Mutating a minibinder against a bacterial acyltransferase

A tryptophan, the only one in the target sequence, sat in a loop at the binding site on this bacterial acyltransferase. Nearby lay a patch of leucine and isoleucine side chains and a short strand. All the structures and outcomes here came from computational prediction of the interface, and none was measured.

Target sequence: MNHEPDDYFSYREAEPIEIGDNCWLGANSIILPAVRLGQHTVVAAGSVVTKSFPEGDVVIGGNPARVIKTLGPYRGNK

Starting 79-residue minibinder: SPLRVLQELLSLLQKYRPRKVIIELKDGKWRITFNASNLSDKEVDRLESDLRKIAEEQDVKIYAEFKGPDGEIIRIFEN

The binder's first helix laid L3, L6, L10, L13 and Q14 across target F9, I17, I19, L25 and I31, and R17 in the following loop rested on target W24. Its first strand paired with the backbone of target I17 and I19, while binder R19 formed a salt bridge with target D21. Every mutation below was in the binder, and the parent means the best design at that point.

1. L3I with K20A left predicted affinity about the same, and the parent was kept. Isoleucine lay against target F9 as leucine had, while position 20 only grazed target I19 and G20 as either lysine or alanine. Binder V21 picked up packing against target I19, to no evident net benefit.

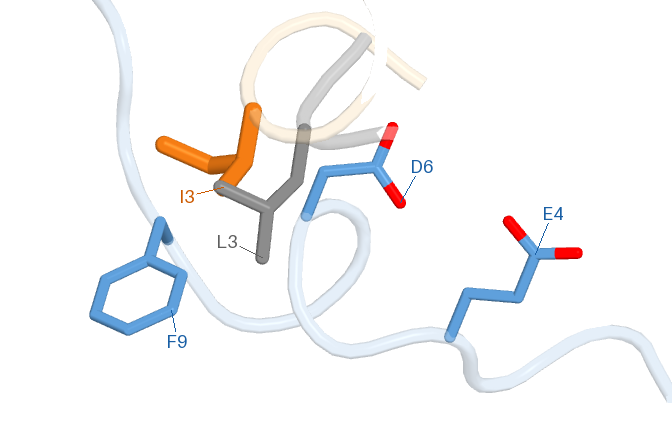
L3I near target E4, D6 and F9, with the old side chain in gray, the new one in orange and target residues in blue. These views use one predicted model apiece and draw its polar contacts as dashes; some don't hold up in repeat predictions, and the text doesn't count them.

2. The mutant carrying S1Y, Q7F, R19E and I23N was predicted to bind more weakly and was dropped. It could not be placed reliably on the target. In the parent, S1 and Q7 had little or no contact, R19 paired with target D21, and I23 made a backbone hydrogen bond to target I17. Charge repulsion at 19 or a poorer strand former at 23 could have been responsible.

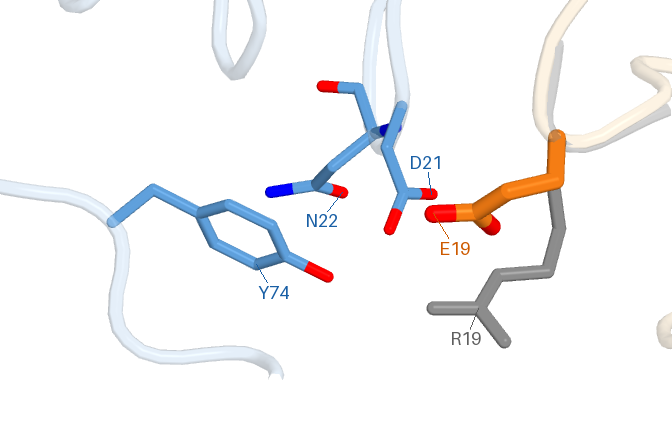
R19E, overlaid on the parent's pose, with target D21, N22 and Y74.

3. Q14Y plus I23K came out behind the parent and was discarded. Q14 had rested against target L25 and I23 had paired with the target strand, but the mutant had no dependable binding geometry. Tyrosine may have crowded the target loop, or lysine may have unsettled a hydrophobic strand position.

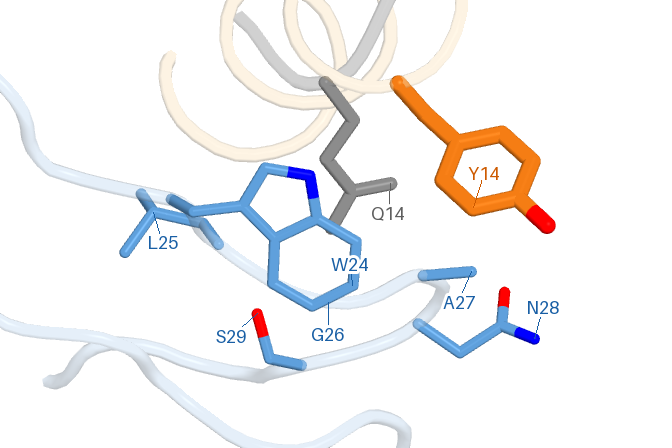
Q14Y beside the target loop from W24 to S29.

4. With R19G and L25N, predicted affinity was essentially unchanged, so the parent stayed. Glycine gave up the salt bridge and packing with target D21, while binder position 25 traded a glancing contact with target E13 for one with A14. The salt bridge therefore seemed dispensable in this background, as exposed ion pairs often are when water competes for both charges.

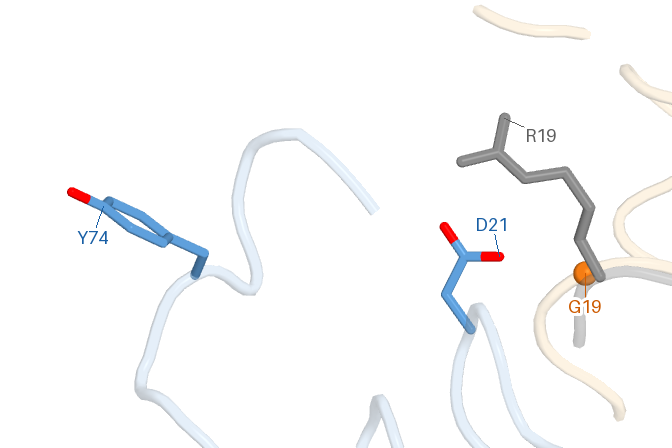
R19G with target D21 and Y74.

5. Predicted affinity was lower for L10F with E24P, and neither was kept. Binder L10 had nestled against target L25 and I31, and E24 against target P16; the mutant's placement was too uncertain to compare. Proline lacks a backbone NH and often distorts strands, which made it a suspect, but the larger ring at 10 could also have contributed.

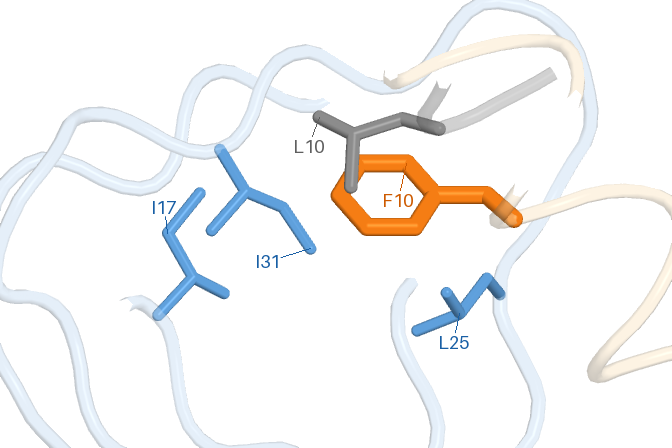
L10F among target I17, L25 and I31.

6. Q14N alone was predicted to bind far more tightly and became the parent. Glutamine had simply leaned on target L25. Asparagine kept that contact, added packing against target W24 and formed a hydrogen bond to the backbone of target L25. Shortening the side chain by one methylene apparently put the same amide group where the target loop could use it.

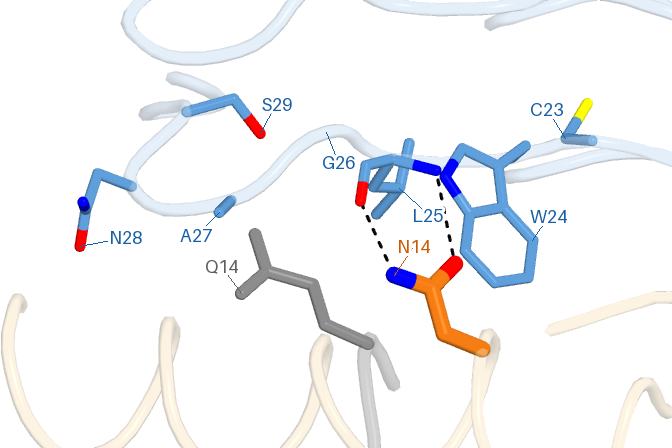
Q14N alongside target residues C23 through S29, including W24 and L25.

7. The combination of L10V, N14L, R17K and I23V came out far behind in the prediction and was set aside. L14 touched target I19, C23 and L25 but lost the W24 contact and the hydrogen bond. K17 stayed on target W24 without arginine's hydrogen bonds to target N22 and C23. V10 met target I19 in place of L25 and I31, while V23 preserved its strand pairing. The lost polar contacts plausibly mattered, although no mutation was isolated.

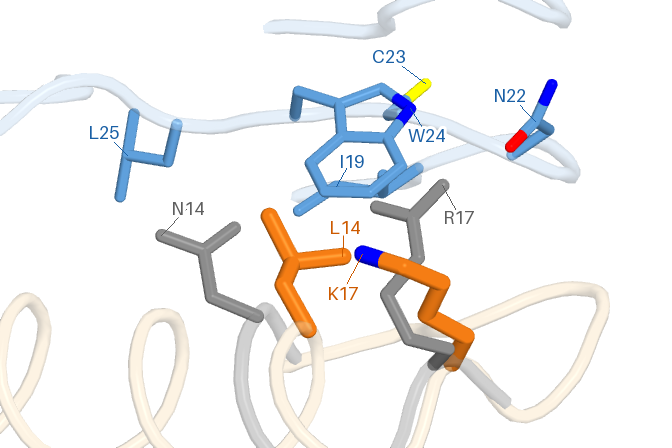
N14L and R17K with target I19, N22, C23, W24 and L25.

8. Together, L10Y, R19E, V21N and E24S gave much lower predicted affinity, leaving the parent in place. No trustworthy complex emerged. The mutations altered residues that had contacted target L25 and I31, D21, I19 and P16, respectively. An acid facing target D21 and an asparagine within the pairing strand were possible liabilities, but the result said little about any one position.

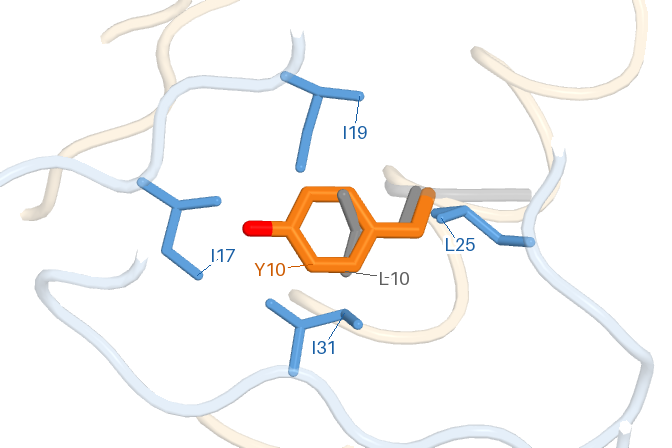
L10Y, superimposed on the parent's pose, with target I17, I19, L25 and I31.

9. The Q7N and N14A mutant was predicted to bind far more weakly and went no further. Its position on the target was unresolved. Q7 had only brushed target S29, I30 and I31, whereas N14 had engaged target W24 and L25. Alanine cannot supply a side-chain hydrogen bond, so N14A seemed the likelier cause.

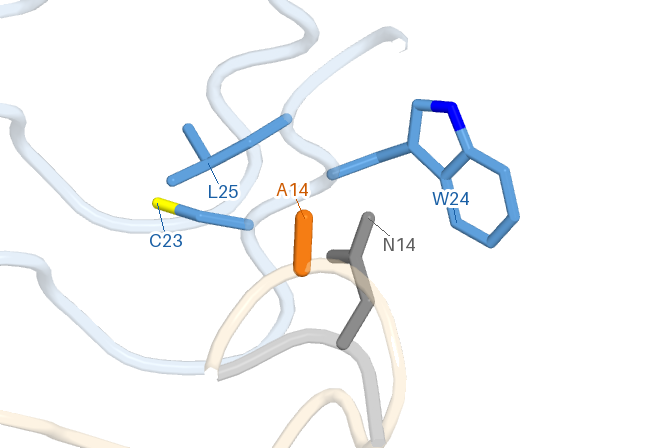
N14A next to target C23, W24 and L25.

10. N14I by itself lowered predicted affinity sharply, so asparagine stayed. Isoleucine still touched target L25, but the hydrogen bond to its backbone and the packing with target W24 vanished. Binder L10, R17 and R19 also lost contacts, though L13 gained one with target L25. Similar size was evidently not enough, and this position seemed to need a short, well-placed polar group.

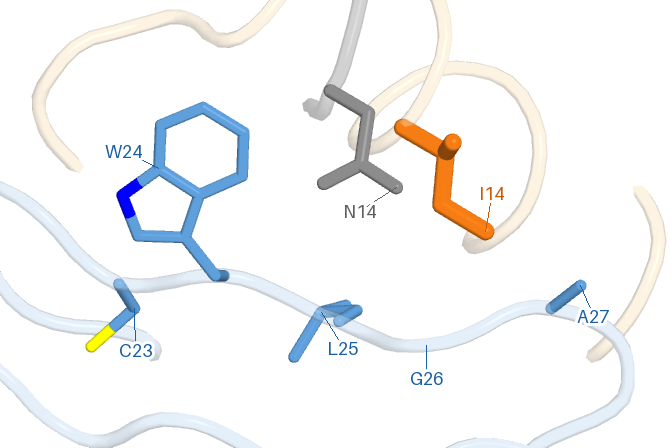
N14I against the target loop from C23 to A27.

11. L25I with K26F came out level with the parent in the prediction and was not adopted. Neither binder position had held a steady contact, and the new side chains only skimmed the target around E13 and A14. Elsewhere, gains such as binder L3 against target I30 came with losses such as binder I22 against target P16. This end of the strand appeared peripheral.

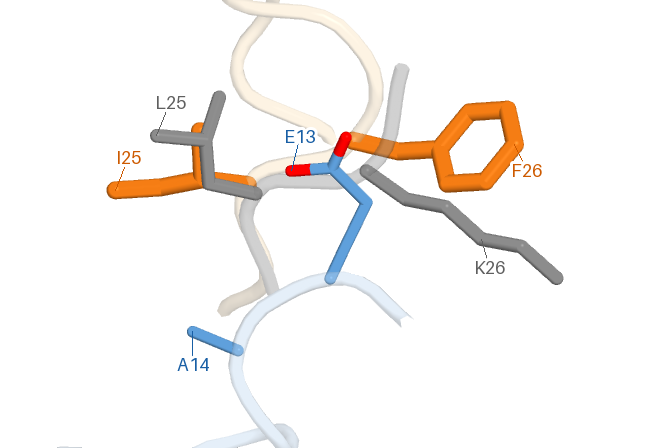
Binder mutations L25I and K26F near target E13 and A14.

12. Predicted affinity was much higher with L10Y and L13D, and both were carried forward. Tyrosine kept leucine's contacts with target L25 and I31, reached target I19 and hydrogen-bonded to the I31 backbone. Aspartate largely gave up the packing of L13 against target I19. Binder L3, L6 and Q7 gained contacts, while R17 came off target W24. Tyrosine looked the likelier contributor, with a ring for the hydrophobic patch and a hydroxyl for the adjoining backbone, but it was not tested alone.

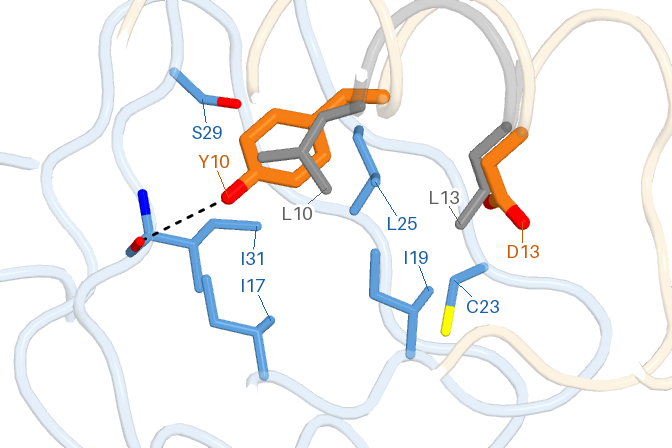
L10Y and L13D with target I17, I19, C23, L25, S29 and I31.

13. Y10F plus V21L fell far behind in the prediction, and the parent stood. The mutant had no reliable docked arrangement. Phenylalanine lacked the hydroxyl that had presumably bonded to the backbone of target I31, which offered one explanation. However, binder V21 had paired with target I19, and this mutant could not separate the two mutations.

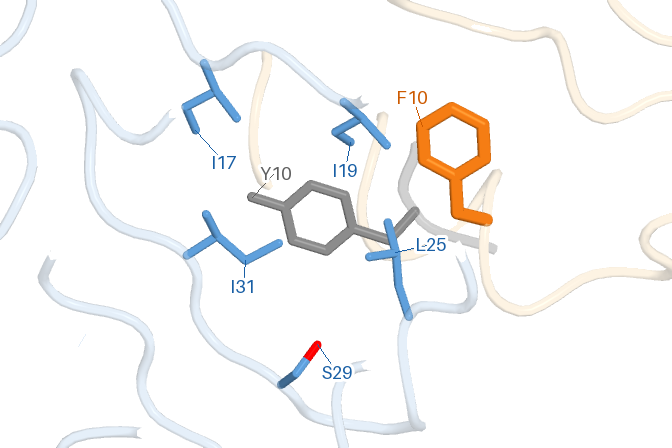
Y10F, laid onto the parent's pose, with target I17, I19, L25, S29 and I31.

14. The single mutation R17Q was predicted to make binding far weaker and was rejected. Arginine had hydrogen-bonded to target N22 and the backbone of C23. Glutamine bonded to target Y74 instead, and the binder shifted, with L6 leaving target F9 and I17. Arginine's long reach and branched hydrogen-bond donor group probably helped hold the binder in register.

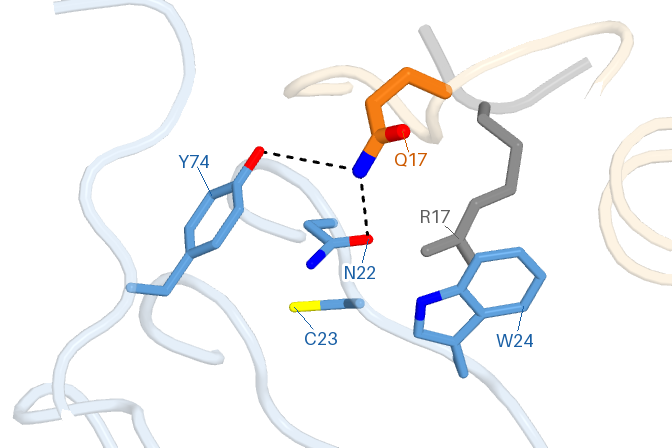
R17Q with target N22, C23, W24 and Y74.

15. A mutant combining L3I, L6Q, D13F and V21L came out ahead in the prediction and became the parent. F13 settled against target I19, C23 and L25, which aspartate had scarcely reached. L21 kept the backbone bond to target I19 and added packing there, while Y10 lost its contact with that residue. Positions 3 and 6 loosened their hold, so better coverage around target I19 may have outweighed those losses. That V21L was tolerated here also pointed toward Y10F as the trouble in mutant 13.

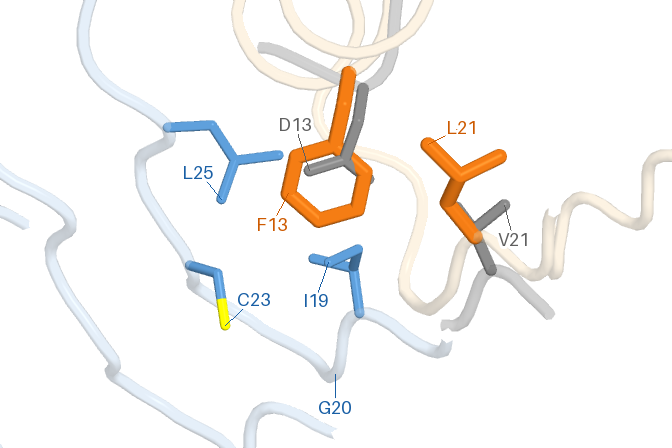
D13F and V21L with target I19, G20, C23 and L25.

16. R17S, P18V, R19Q and L21E together were predicted to bind much more weakly, and none was retained. The complex was too uncertain to show new contacts. Serine was probably too short to replace arginine's bonds to target N22 and C23, and glutamate would have put a charge against hydrophobic target I19. The mutations at 18 and 19, both near target D21, could not be judged separately.

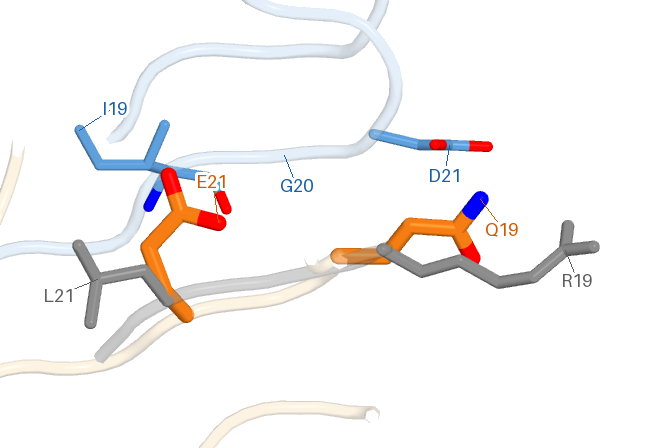
R19Q and L21E, overlaid on the parent's pose, with target I19, G20 and D21.

17. For R17K, P18K, R19K and D27E, predicted affinity was far lower, and the parent was kept. K17 lost the hydrogen bonds to target N22 and C23, and K19 lost the salt bridge and backbone bond with target D21. K18 gained a backbone bond to target N22 and packing against N22 and W24, while E27 hardly reached target E13. These and other new contacts did not compensate, suggesting that this region needed a particular geometry as well as any positive charge.

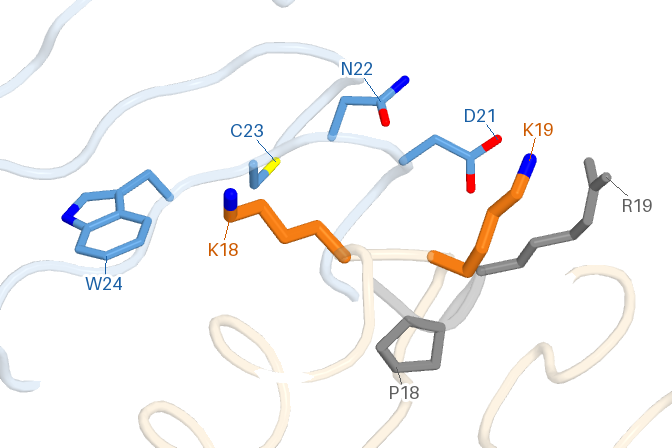
R19K and P18K with target D21, N22, C23 and W24.

The best design overall was mutant 15, which carried L3I, L6Q, L10Y, L13F, Q14N and V21L relative to the start. It was predicted to bind far more tightly than the starting design, with a confidently modelled interface.

Final sequence: SPIRVQQELYSLFNKYRPRKLIIELKDGKWRITFNASNLSDKEVDRLESDLRKIAEEQDVKIYAEFKGPDGEIIRIFEN

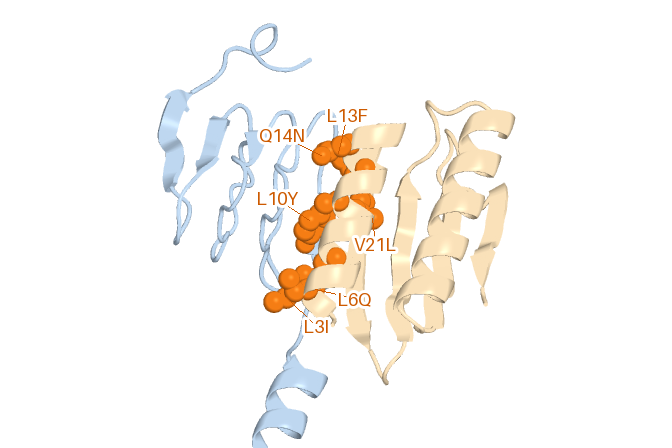
The whole final complex, with the target in pale blue, the binder in pale orange and side chains that differ from the start as orange spheres.

The predictions favored a binder that hydrogen-bonded to the target's loop backbone while covering the neighboring hydrophobic patch. The firmest evidence, from single mutations, supported asparagine at binder position 14, against target W24 and L25, and arginine at 17, reaching target N22 and C23. Combined mutations supported tyrosine at 10 over target L25 and I31, although its hydrogen bond was not evident in the final model, along with phenylalanine at 13 and leucine at 21 around target I19. Binder positions 19, 21 and 23 supplied backbone pairing with target D21, I19 and I17, and binder Q7 bonded to the backbone of target N28 and S29.

Binder positions 3, 6, 20, 25 and 26 appeared more forgiving. The clearest things to avoid, by these predictions, were a hydrophobic residue or a longer amide at 14 and the loss of arginine at 17. With less certainty, they also disfavored phenylalanine at 10, an acid at 19, polar or charged side chains at 21 and 23, and proline in the pairing strand.